The surface covered by the binder, on a bacterial cytidine deaminase, was mostly one face of a helix, where charged side chains surrounded small alanines, along with a neighboring strand. The binder was a nanobody, numbered here sequentially along its chain, as is the target. All structures and binding effects were computed, so however plausible they look, they are predictions that no measurement backs.

Target sequence: MTRISDEEVKRLIAAATECREHAYAPYSRHTVGAAVLDGEGGIHAGCNIEFVTLQQTVHAERTAILKMVASGQRQLRAVAVVGPYSGIPCAECRQAIWEFACADPTVTVVSAPTDSEMELVELGEIYPRPYGPETKNIDPRDY

Starting nanobody: QVQLQESGGGLVQAGGSLRLSCAASGNSYDGAFLGWYRQAPGKEREFVAAITRSGIIVYADSVKGRFTISRDNAKNTVYLQMNSLKPEDTAVYYCASIISGYWGQGTQVTVSS

At the start, the binder's F33 lay against the target's R11, A14 and A15, while its T52 and S54 hydrogen-bonded to the target's E18. Nanobody framework residues Y37 and F47 also met R11. Toward the strand, the binder's Y29 hydrogen-bonded to the target's A45 backbone and to K67. Each mutant was built on the running best and compared with it.

Predicted binding strength for the D30S mutant was higher than for the starting design. Neither side chain at this CDR1 position held a steady contact with the target, and the binder's A32 stopped packing against the target's E18. The contacts did not explain the gain, but D30S was carried forward.

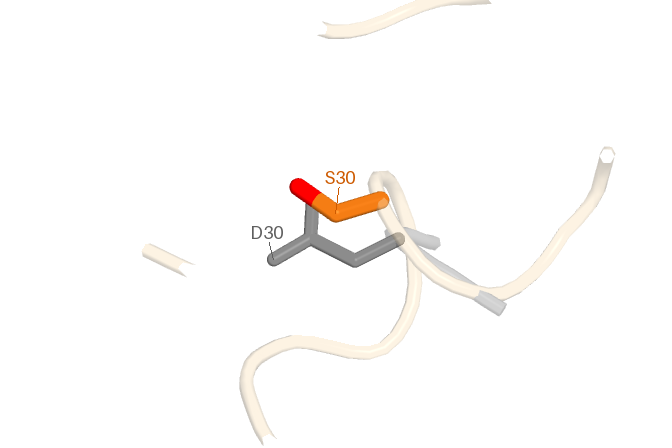
D30S, with no target residue near enough to draw; close-ups show the old side chain in gray, the new in orange and target residues in blue. Throughout, dashed lines are the polar contacts of just the one model drawn; the text goes by what most predictions agree on, which may be fewer bonds.

Computed affinity following Y29F+I56V turned out far lower. Without its hydroxyl, F29 could not hydrogen-bond to the target's A45 backbone, and it lay against C19 and H22 instead of K67. In CDR2, the shorter V56 lost isoleucine's hold on the target's A14 and T17, and the nearby T52 and S54 also gave up contacts. Either substitution could have been responsible, and both were dropped.

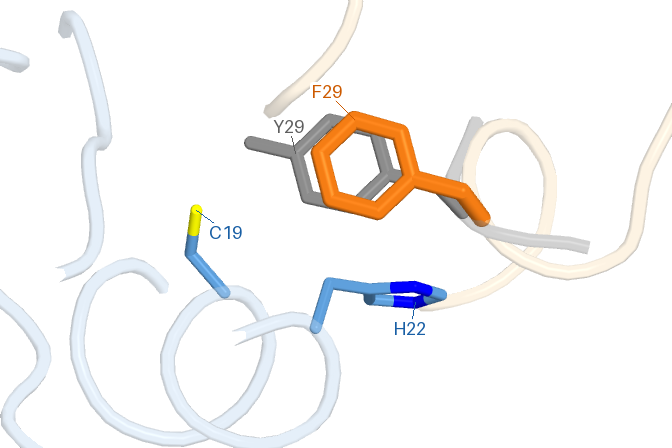
Y29F with target C19 and H22, the old binder laid onto the new pose.

With I98E, the binder was expected to bind more tightly. In CDR3, isoleucine had rested against the target's I43, whereas glutamate formed a salt bridge with the target's R11. The binder's A32 also regained its contact with E18. Pairing with the arginine was apparently worth more than the hydrophobic contact it replaced, and I98E joined the running best.

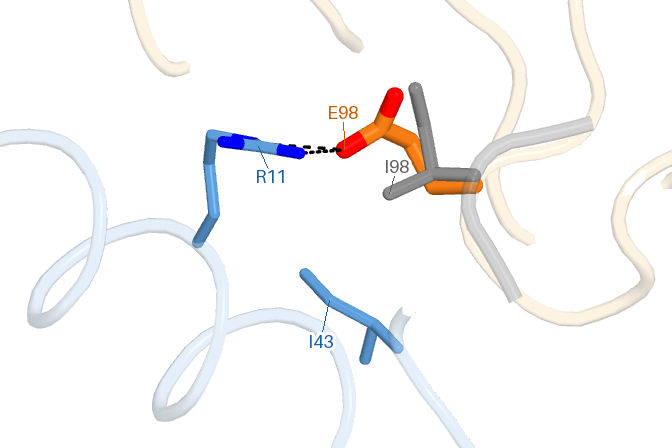
I98E with target R11 and I43.

Modelled binding strength for T52V+I99V fell far below that of the running best, and the mutant could not be placed reliably on the target. T52 had packed against the target's A14 and E18 and hydrogen-bonded to E18, a bond that valine, similar in shape but lacking a hydroxyl, cannot make. I99 had only grazed the target's A15, I43 and A45, and valine is shorter still. Their separate effects remained unknown.

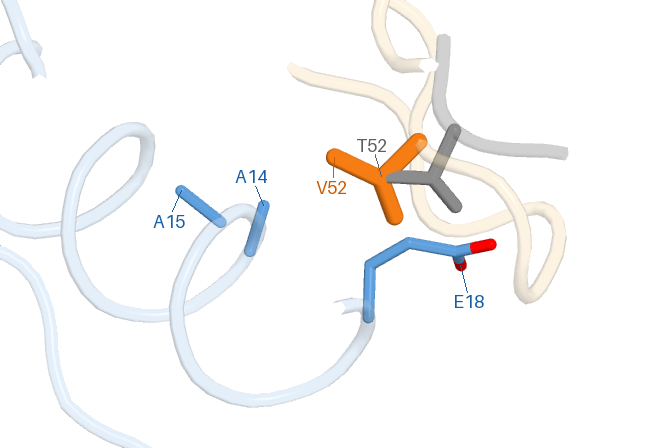
T52V with target A14, A15 and E18, the mutant laid onto the earlier design's pose.

Predicted affinity after S100K came out far lower. The CDR3 serine had made no lasting contact, and lysine merely brushed the target's I43. A long, positive side chain may have disturbed the loop or competed for the binder's own E98, but the contacts offered no clear cause.

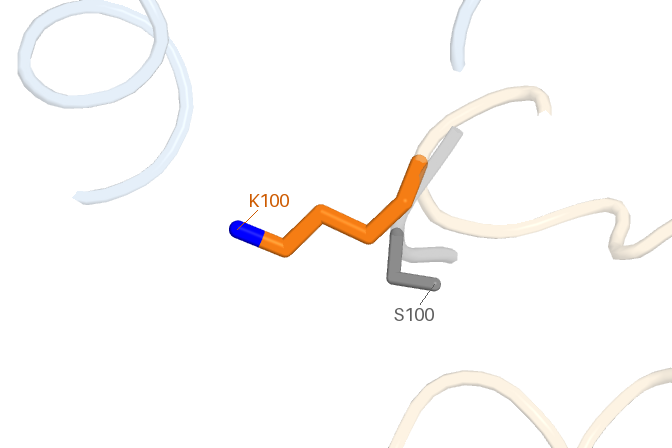
S100K, with no target residue near enough to draw.

With A32L, the binder was expected to bind about as tightly as before. Alanine and leucine at this CDR1 position both packed against the target's E18, so the extra bulk found room but no new partner. The running best kept alanine.

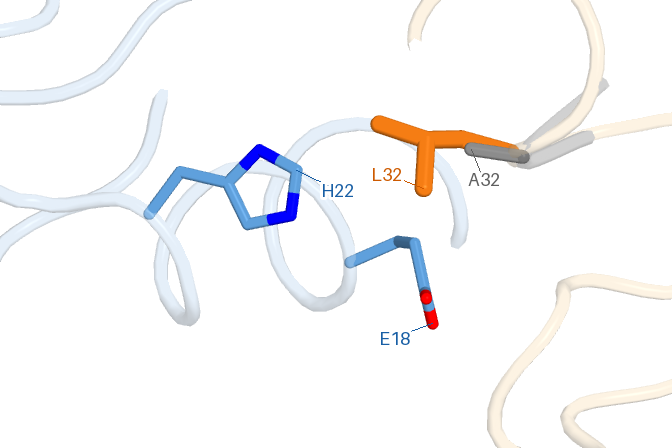
A32L with target E18 and H22.

Computed binding strength for the F33M mutant seemed level with the running best. Methionine covered the same target residues as phenylalanine, R11, A14 and A15, although the binder's A32 slipped off E18. A long, flexible hydrophobic chain could apparently stand in for the ring. With nothing gained, F33 stayed.

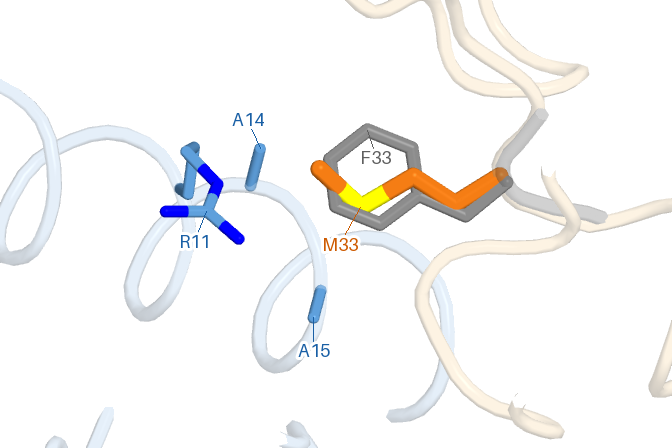
F33M with target R11, A14 and A15.

Modelled affinity following E98K turned out far lower, and no dependable pose emerged. The substitution put a positive charge where glutamate had paired with the target's R11. Losing the salt bridge and introducing repulsion was the likely explanation.

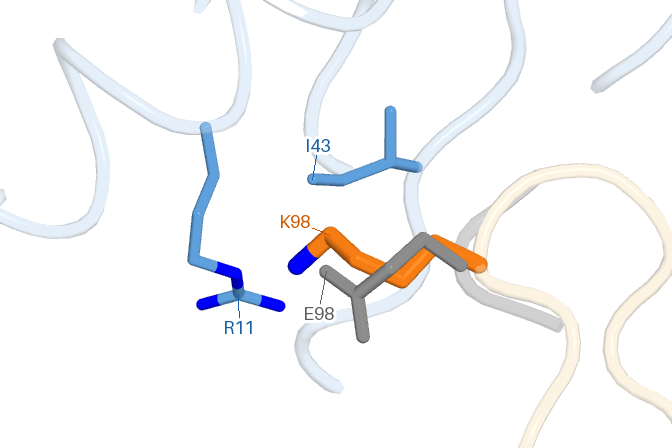
E98K with target R11 and I43, the mutant laid onto the earlier design's pose.

With F33M+E98D, the binder was predicted to bind much less tightly. Yet M33 still covered the target's R11, A14 and A15, D98 still formed a salt bridge with R11, and the binder's I99 gained packing against A15. Because F33M alone had been neutral, suspicion fell on E98D or on the combination. Aspartate is one methylene shorter than glutamate and may have reached the arginine only with some strain.

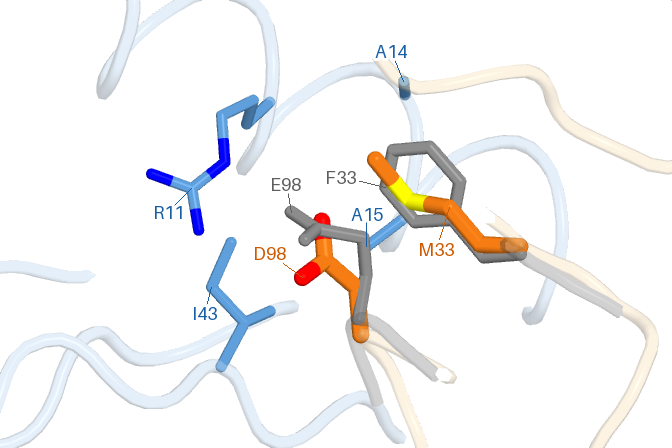
F33M+E98D with target R11, A14, A15 and I43.

Predicted binding strength for the R53T mutant was lower than for the running best. The CDR2 arginine had hardly met the target's E18, whereas threonine hydrogen-bonded to it. An added hydrogen bond was thus no guarantee of improvement. Arginine's positive charge may have attracted the glutamate even without close contact, and R53 was retained.

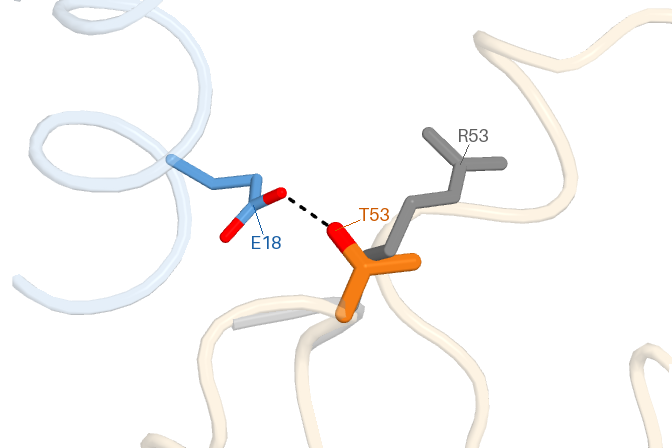
R53T with target E18.

Computed affinity after F33I proved far lower. Isoleucine kept the contact with the target's A15 but lost those with R11 and A14. Set beside the tolerated methionine, this suggested that hydrophobicity alone was insufficient here: the side chain had to extend across the helix face, which the shorter, β-branched isoleucine did not do.

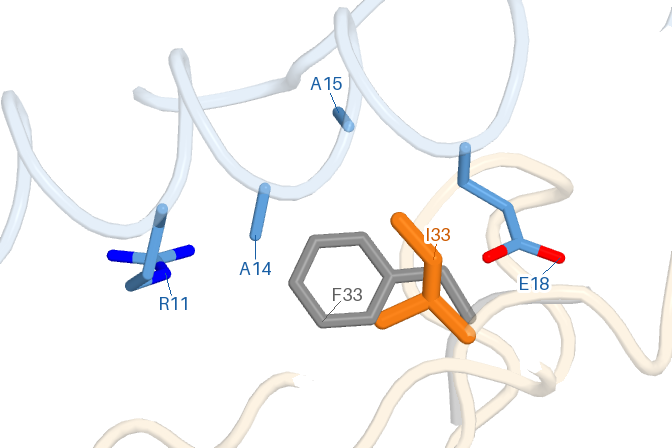
F33I with target R11, A14, A15 and E18.

With I99L, the binder was expected to bind more tightly. Isoleucine had only skimmed the target's A15, I43 and A45, while leucine settled against I43 and A45 on the strand. Moving the branch one carbon outward probably suited this nonpolar patch, enough to outweigh the loss of the hydrogen bond from the binder's Y29 to the target's K67. I99L was carried forward.

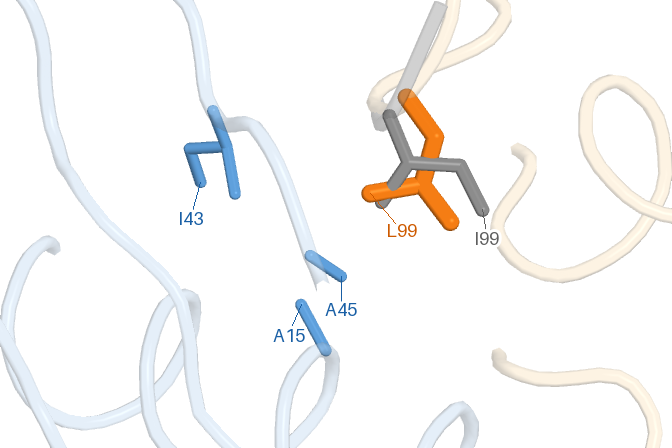
I99L with target A15, I43 and A45.

Modelled binding strength for A32L, now made alongside L99, seemed about level with the running best. Alanine had only light contact with the target's E18 in this background, and leucine packed against it. That closer fit brought no clear benefit, so alanine remained.

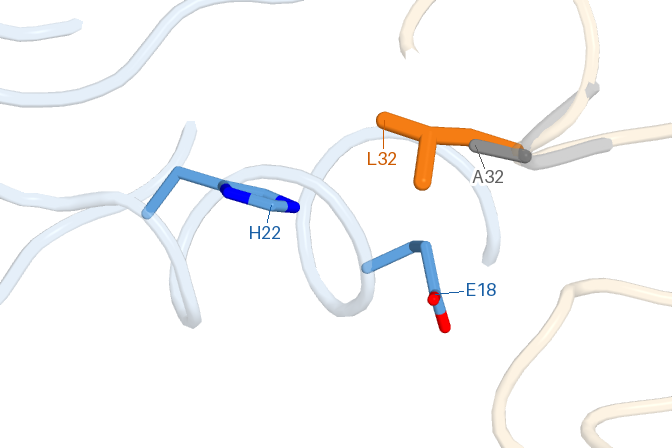
A32L with target E18 and H22.

Predicted affinity following E98D+L99R turned out far lower, with no trustworthy placement of the binder. The pair shortened the side chain that bridged to the target's R11 and put a charge where leucine had lain against the target's I43 and A45. Both were plausible liabilities, and this mutant could not separate them.

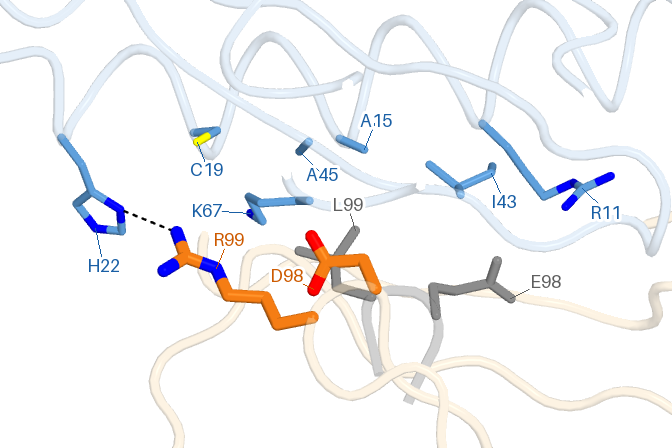
E98D+L99R with target R11, A15, C19, H22, I43, A45 and K67.

With L99A, the binder was expected to bind far less tightly. Alanine lost the target's A45 and scarcely reached I43, and the binder's Y29 also lost its hydrogen bond to the A45 backbone. Leucine's bulk therefore seemed both to cover the patch and to help keep this side of the interface seated.

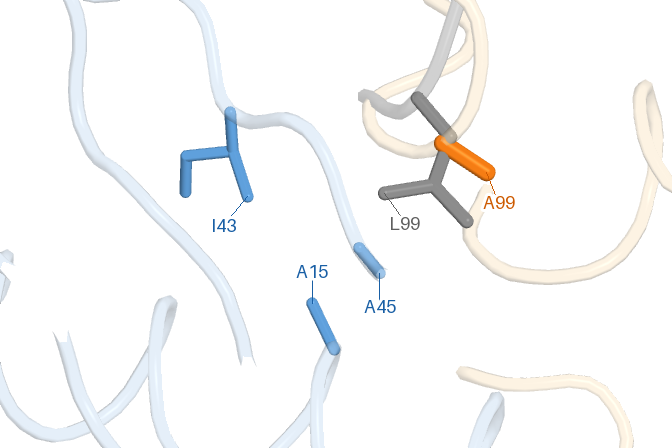
L99A with target A15, I43 and A45.

Computed binding strength for the A32G mutant was lower than for the running best. Glycine, like alanine, made only faint contact with the target's E18, but the binder's L99 came away from the target's A45. Glycine's backbone freedom may have loosened CDR1, with consequences elsewhere in the interface.

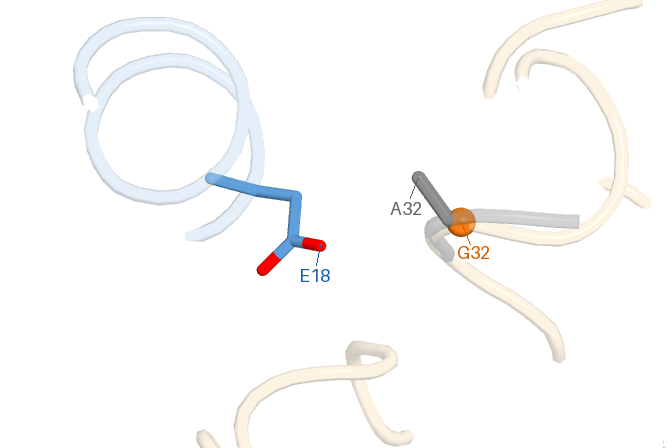
A32G with target E18.

Predicted affinity following G31L+A32L turned out higher. L32 packed against the target's E18 and also H22, while position 31 had no steady contact as either glycine or leucine. Since A32L alone had been neutral, the gain seemed to need G31L, perhaps because replacing a flexible glycine shaped CDR1 so that L32 could reach H22. G31L was never tried alone, and both substitutions were kept.

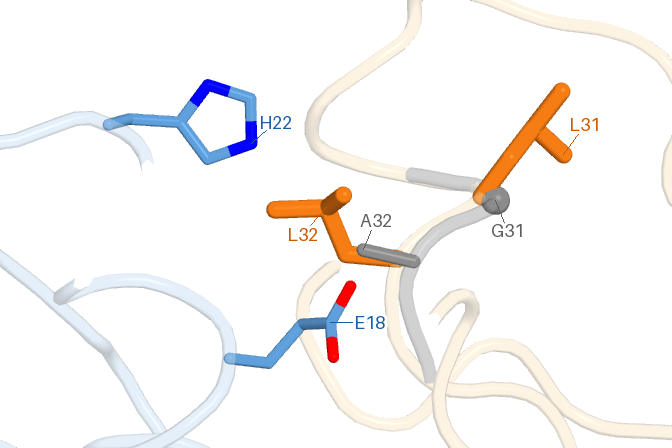
G31L+A32L with target E18 and H22.

The overall best design carried D30S+G31L+A32L+I98E+I99L. It was predicted to bind far more tightly than the starting nanobody, with a confidently modelled interface.

Final nanobody: QVQLQESGGGLVQAGGSLRLSCAASGNSYSLLFLGWYRQAPGKEREFVAAITRSGIIVYADSVKGRFTISRDNAKNTVYLQMNSLKPEDTAVYYCASELSGYWGQGTQVTVSS

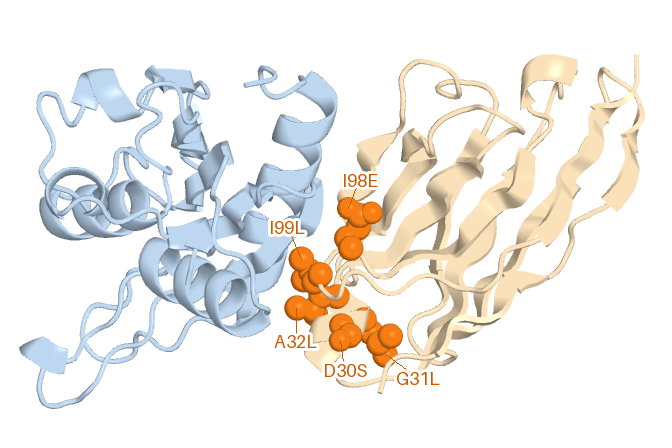
The final complex, with the target in pale blue, the binder in pale orange and side chains that differ from the start as orange spheres.

Taken together, the predictions favored a binder that surrounded the target's R11, with glutamate at position 98 for the salt bridge and phenylalanine, or methionine, at 33 to span R11, A14 and A15. The framework's Y37, F47 and V58 also met this arginine, though they were never varied. The target's I43 and A45 were best covered by leucine at 99, with Y29 hydrogen-bonding to the A45 backbone. Around the target's E18, the favored design kept hydroxyls at 52 and 54 and arginine at 53, with I56 against A14 and T17. In CDR1, the predictions preferred serine at 30 and leucines together at 31 and 32.

The predictions argued against lysine at 98 or 100, isoleucine at 33, alanine at 99, glycine at 32 and threonine at 53. Aspartate at 98, arginine or valine at 99, valine at 52 or 56 and phenylalanine at 29 also looked risky, although each was seen only alongside another substitution.